Designing a minibinder against a calponin-homology domain protein

The target was a calponin-homology (CH) domain-containing protein from Euteleostomi, possibly a single domain of it.

Target sequence: MIYTDWANHYLAKSGCPRLIKDLTQDIADGVLLAEIIQIIANEKVEDINSCPRSQSQMIENVDACLSFLEARGVNVQGLSSEEIWNGNLKTILGLFFNLSRYKQQQQQQQQYYQSLLELQQQVTHQATGAATTSHHKTQDMQSRSSIQ

Starting binder: SLEEEFEEFMDELYYDALFIVDIMAEEGESKERLIEMAHEYMKVGIETFLDQLRERIEAEGDEEKLKVWYKLKKRSKKELKKLYKRIAKEIRAR

In silico complex, binder last:
Amino acid sequence: MIYTDWANHYLAKSGCPRLIKDLTQDIADGVLLAEIIQIIANEKVEDINSCPRSQSQMIENVDACLSFLEARGVNVQGLSSEEIWNGNLKTILGLFFNLSRYKQQQQQQQQYYQSLLELQQQVTHQATGAATTSHHKTQDMQSRSSIQ
Amino acid sequence: SLEEEFEEFMDELYYDALFIVDIMAEEGESKERLIEMAHEYMKVGIETFLDQLRERIEAEGDEEKLKVWYKLKKRSKKELKKLYKRIAKEIRAR
């Protein structure tokens, strides 16, 4: 299953000692799911019980994961925490599909911003070396900036 | 329109699948395995998109949009076959 391998790629790369063996069973208590999300988002997921002992504690963990993702623009509509806890394969696959797209979009956005930063450094270097400051006329000669 | 939204999703889905294939290729997966993974990814993606779209349509109560949804669901099966052939050719060429 692709999402087991995909998630384990990130878990292994981060040095996490725990990997997924069975996707639907291993994420059901929300602990490993929160770990995967933290690695993908590079941000801590709050309100996770690391040792849940009841169904309600496990479902609360999954709810915290879904709320975290929703706050960051991930589409979690129709993704029930109870269905995830219960090992519903379709719901879990939908969750991981949306999570994988989030990661790809974050990585593309990071690459885009890095390219803009490098371009901005080139423009600043050229302007400083020419002893001229582009006020608004650079739009026609070199490059345009719409930043305000 | 729902049709434009679907078409944009399908276009993005192909490149999303290539992106995840590139990650899995770093793990040393065979080309045949990568093609299988790409197909699984796109199939799950289409199903997820259509399910979430249907929930949105049903919340609105728009019967005309529900008719379009059924047409898109049928169309998606044909489009998946096309995407599978296209991405398999791309993966084998690498």

The structures, like the effects of each mutation, were inferred from computational predictions rather than measured.

1. The first variant carried F9Q+Q52H. Binder F9 had rested against target F97 and R101, while Q52 hydrogen-bonded to target N75 and the Q77 backbone. The variant was predicted to bind much more weakly. No reliable pose emerged, and losing either aromatic packing or hydrogen bonds could have been responsible.

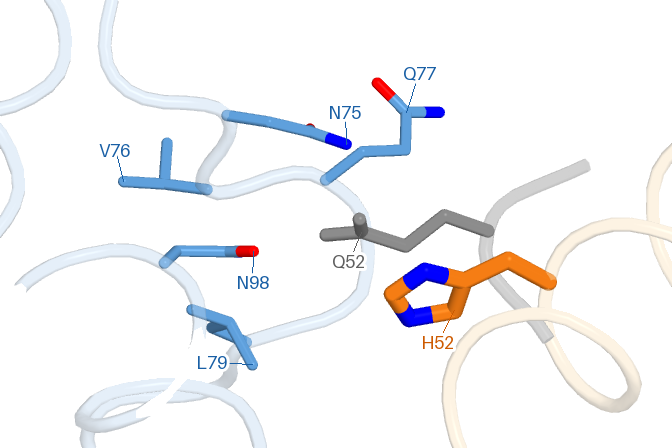
Q52H near target N75, Q77 and N98, with the old side chain gray, the new one orange and target residues blue. Throughout, dashed lines are the polar contacts of just the one model drawn; the text goes by what most predictions agree on, which may be fewer bonds.

2. V44F+D51Q replaced a valine touching target Y3 and L93 and an aspartate salt-bridged to target K90. A large predicted loss followed. The binder could not be placed with confidence, perhaps because phenylalanine crowded the site or glutamine removed the charge pair.

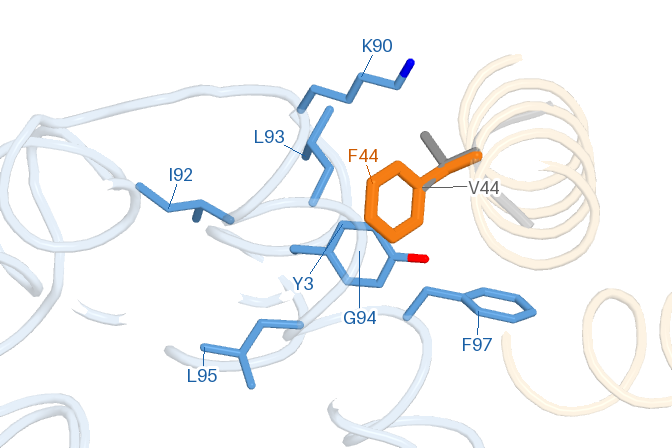
V44F overlaid on the parent pose, near target Y3, L93 and F97.

3. E27Q+T48K altered a hydrogen-bond partner of target H9 and a threonine lying against target G94 and F97. Predicted binding was far weaker. There was no dependable pose, but a long, charged lysine plausibly suited that nonpolar patch poorly.

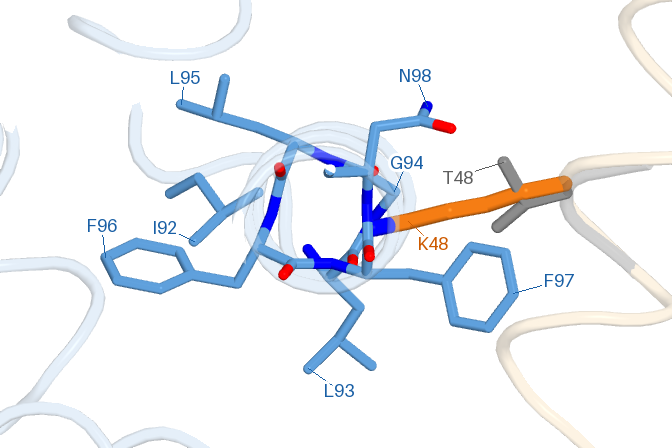
T48K overlaid on the parent pose, near target G94 and F97.

4. A59E+A93S changed two alanines without steady target contacts. This variant was predicted to bind more tightly and became the parent sequence. Binder E59 hydrogen-bonded to target Q77, and binder Q52 gained a bond to target N98. S93 still made no steady contact, so E59 seemed the likelier contributor, although neither mutation was tested alone.

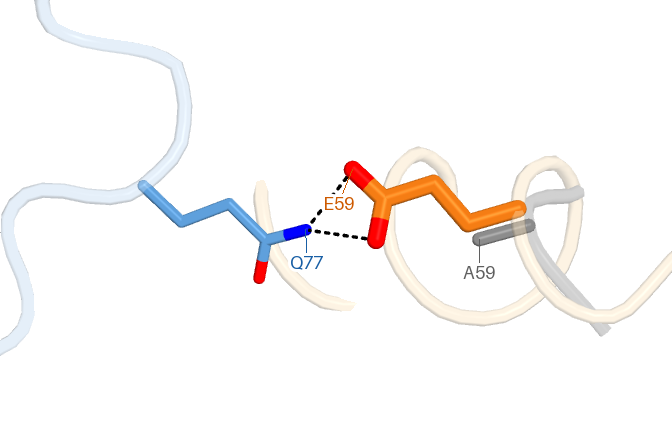
A59E beside target Q77.

5. Next came E27A+E40Q. Binder E27 had bonded to target H9, while E40 touched target M1 and I2 and hydrogen-bonded to the latter's backbone. The result was a large predicted loss. Without a trustworthy pose, the cause remained unclear.

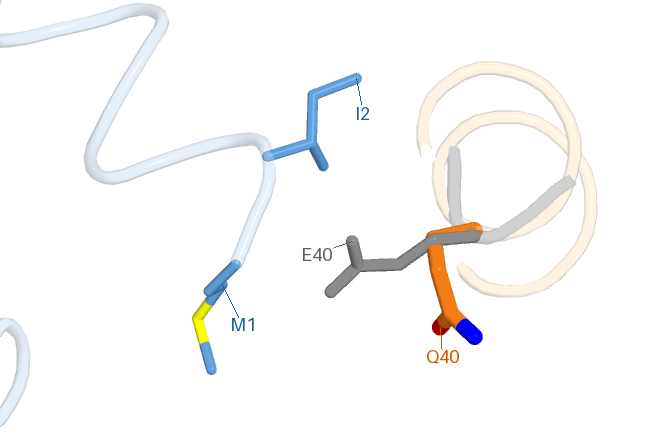
E40Q overlaid on the parent pose, near target M1 and I2.

6. F19E+Q52D replaced a ring resting on target Q104 and Q107 and a glutamine bonded to target N75, Q77 and N98. Binding was predicted to be much weaker. The binder adopted a different pose, with E19 lacking steady contacts and D52 bonding to target H9. The two carboxylates apparently could not sustain the original arrangement.

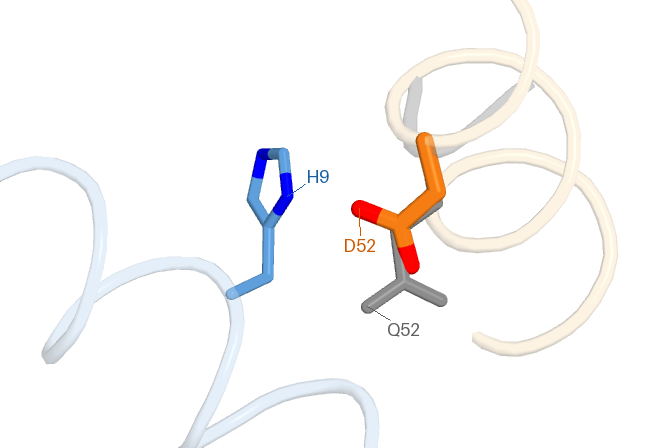
Q52D beside target H9, with the parent overlaid on the variant's pose.

7. Before Y41F+T48I, binder Y41 packed against target I2, Y3 and F97 and hydrogen-bonded to S100, while T48 touched target G94 and F97. The pair brought a large predicted loss. Both new residues kept those packing partners, but the hydrogen bond vanished, as did some packing elsewhere. One or both positions may have needed a polar group, or isoleucine may have been too bulky.

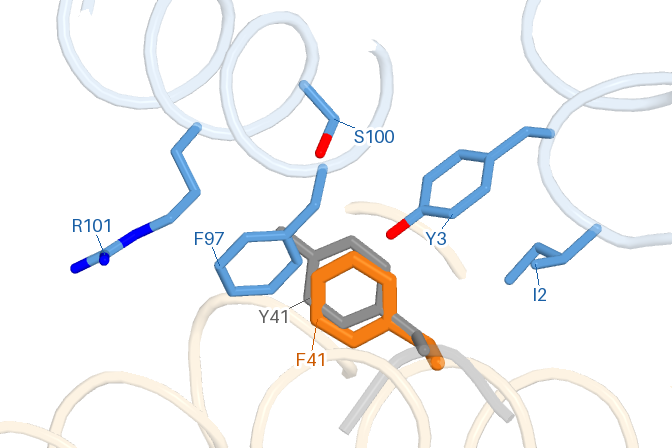
Y41F among target I2, Y3, F97 and S100.

8. D16S+R56I exchanged an aspartate salt-bridged to target R101 and an arginine that only grazed target Q77. A predicted gain made this the parent sequence. Binder S16 hydrogen-bonded to target R101 and Q104, and I56 packed against target Q77. Either could have outweighed the lost contacts, which included binder E40's bond to the target I2 backbone.

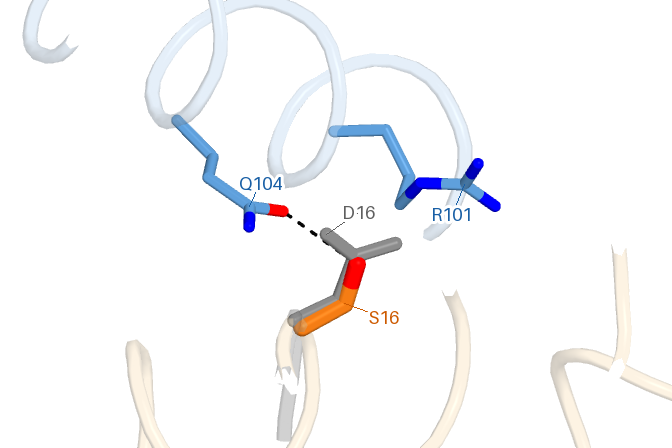
D16S beside target R101 and Q104.

9. L13R+Q52S changed a leucine against target F97 and the glutamine bonded to target N75, Q77 and N98. The variant was predicted to bind far more weakly. No convincing pose was found. Arginine may have brought charge into a nonpolar contact, and serine was probably too short to reach glutamine's partners.

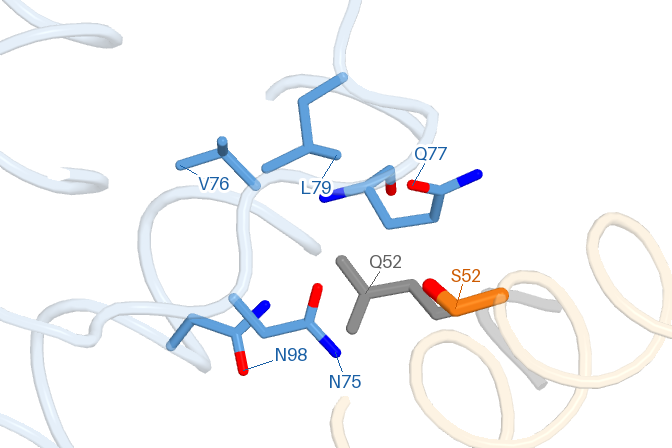
Q52S overlaid on the parent pose, near target N75, Q77 and N98.

10. E40Q+Q52N neutralized a residue touching target I2 and shortened the partner of target N75, Q77 and N98 by one methylene. The outcome was a predicted loss. Q40 merely brushed target M1 and I2, N52 scarcely reached target N75 and Q77, and binder E59 lost its bond to Q77. Since asparagine retains the amide, reach seemed important at position 52, though E40Q may have contributed.

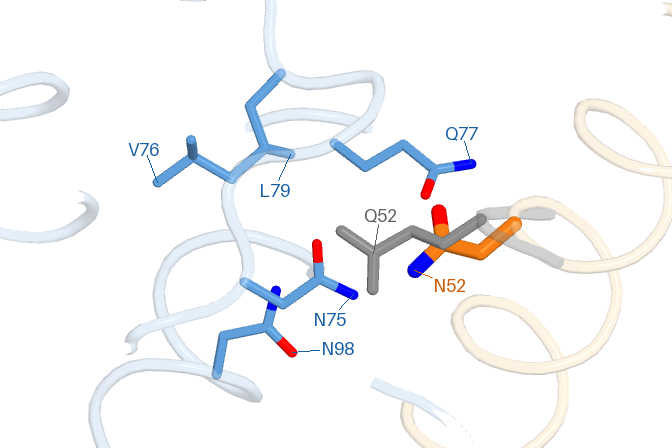
Q52N near target N75, Q77 and N98.

11. S16L+I20A replaced a serine bonded to target R101 and Q104 and an isoleucine against target I2 and W6. Predicted binding was essentially unchanged, and the parent sequence stayed. L16 packed against target F97, R101 and Q104, whereas A20 hardly touched target I2. Packing gained at one site may have offset packing lost at the other.

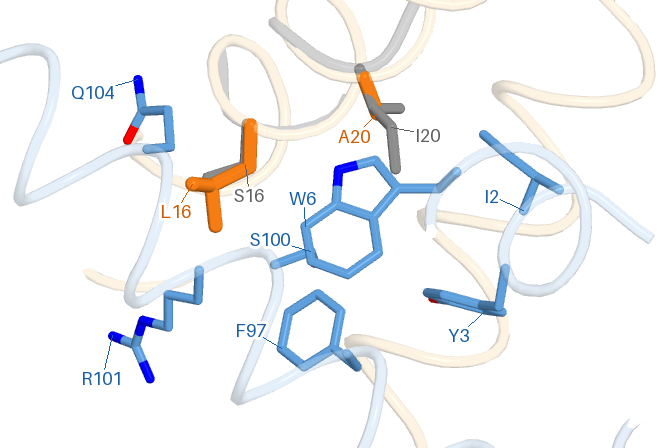
S16L+I20A near target I2, W6, F97, R101 and Q104.

12. Y41H+E55I changed the tyrosine contacting target I2, Y3, F97 and S100, and a glutamate that skimmed target Q77. This variant was predicted to bind more tightly and became the parent sequence. H41 preserved the ring packing and hydrogen-bonded to target Y3 instead of S100, while I55 packed against target Q77. Binder E47 gained a salt bridge to target K90, though binder S16 lost its hydrogen bonds. A polar ring, added packing or both may have helped.

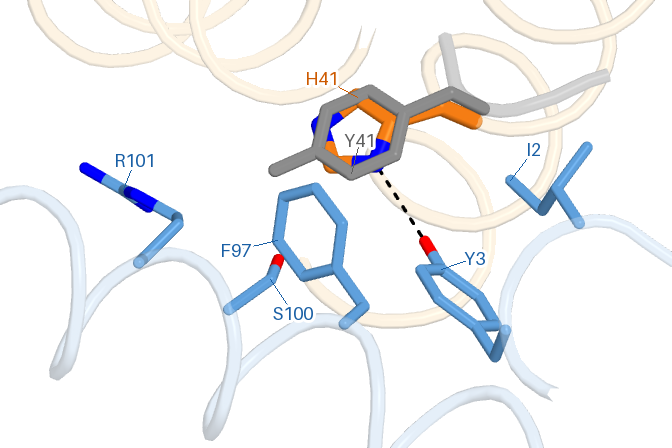
Y41H among target I2, Y3, F97 and S100.

13. E12D+V44I altered a salt-bridge partner of target R101 and a valine against target L93. Little changed in predicted binding, so neither mutation was kept. Binder D12 retained the bridge, and I44 touched target Y3 as well as L93. Preserving charge and aliphatic character apparently sufficed.

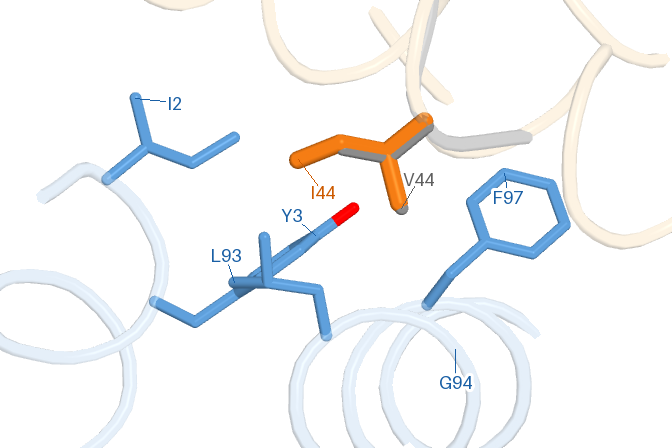
V44I near target Y3 and L93.

14. F19V+E27S shortened a residue packed against target W6, K103 and Q104 and another bonded to target H9. Predicted binding stayed about level, and the parent sequence was retained. V19 still contacted target Q104, S27 only grazed target H9, and binder S16 regained bonding to Q104. Neither the ring nor the bond to H9 appeared essential.

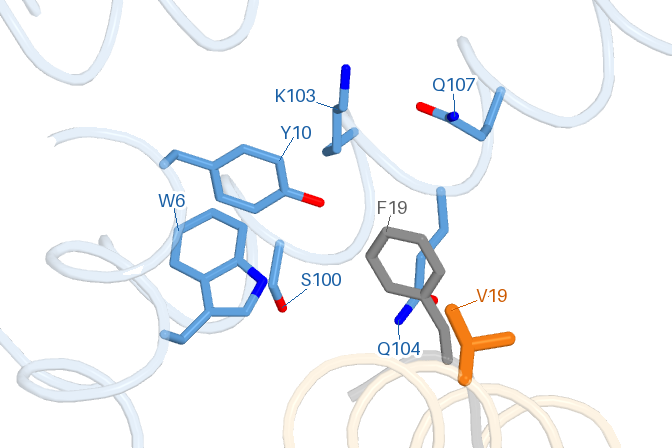
F19V near target W6, K103 and Q104.

15. E27T+G45Y replaced the same partner of target H9 and a glycine in faint contact with target F97. The predicted loss was large. No pose could be assigned confidently. Because position 27 had tolerated serine, crowding by tyrosine was the likelier explanation.

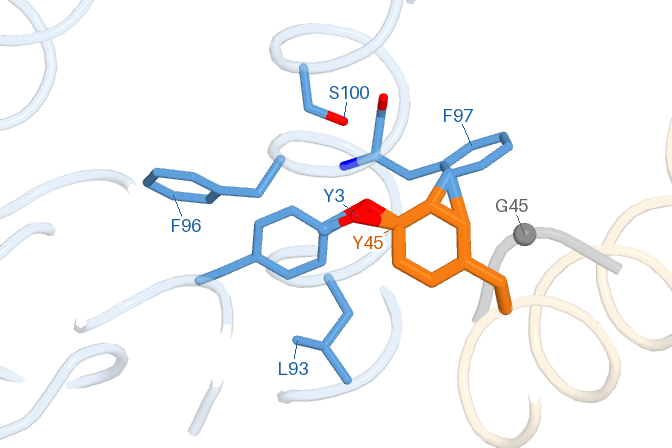
G45Y overlaid on the parent pose, near target Y3, L93 and F97.

16. G45M+T48W enlarged the glycine near target F97 and the threonine against target G94. Much weaker binding was predicted. M45 packed against target L93 and F97, while W48 touched target K90 and G94 and bonded to the K90 backbone. However, the pose shifted, separating binder F9 from target R101 and binder L13 from target F97. The added bulk probably displaced the first helix.

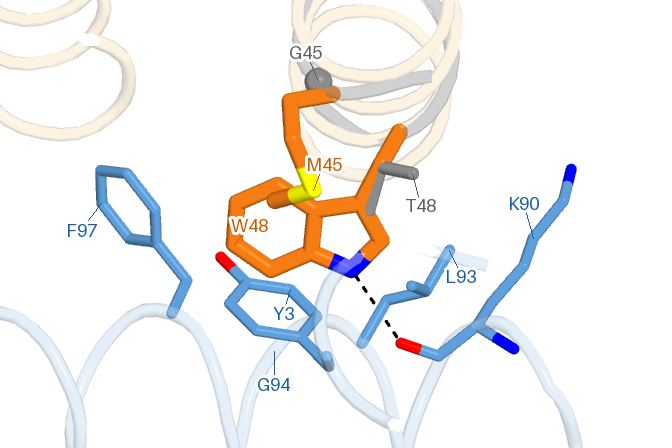
G45M+T48W near target K90, L93, G94 and F97, with the parent overlaid on the variant's pose.

17. Before Y15H+S16H, binder Y15 bonded through its backbone to target Q104, and S16 lightly touched target F97, R101 and Q104. The predicted effect was neutral, and the pair was not kept. H15 barely reached target Q104, whereas H16 packed against target F97, S100, R101 and Q104 and hydrogen-bonded to S100 and the R101 backbone. The contacts alone did not explain the absence of a gain.

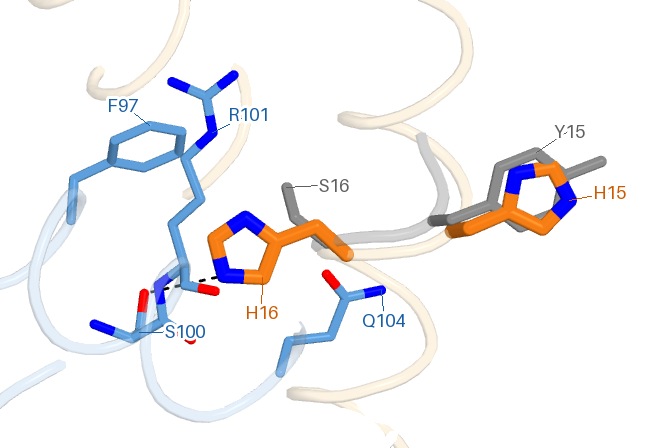
Y15H+S16H near target F97, S100, R101 and Q104.

The best design came from variant 12. It carried D16S+Y41H+E55I+R56I+A59E+A93S and was predicted to bind much more tightly than the starting binder.

Final sequence: SLEEEFEEFMDELYYSALFIVDIMAEEGESKERLIEMAHEHMKVGIETFLDQLRIIIEEEGDEEKLKVWYKLKKRSKKELKKLYKRIAKEIRSR

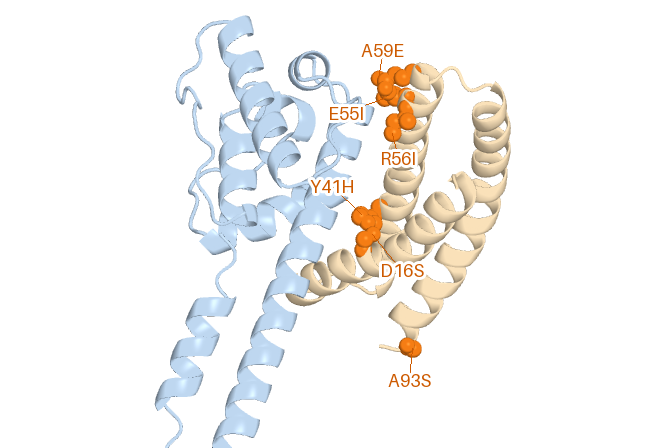
The final complex, with the target pale blue, the binder pale orange and side chains that differ from the start as orange spheres.

The predictions favored a closely fitted, largely nonpolar core: binder F9 and L13 against target F97, valine or isoleucine at 44 against target L93, and a ring capable of hydrogen bonding at 41 against target I2, Y3 and F97. Binder G45 and T48 appeared to suit the tight space by target F97 and G94, while binder I20, I23 and M24 covered target W6.

Around that core, the favored design placed acids at 12, 47 and 51 opposite target R101 and K90. It met the target's N75–Q77 loop with glutamine at 52 and nonpolar packing from I55. Binder positions 16, 19 and 27 allowed some variety. The predictions argued against replacing Q52, enlarging G45 or T48, putting an aromatic ring at 44, or making 9 or 13 polar, although each of these lessons rested on paired mutations.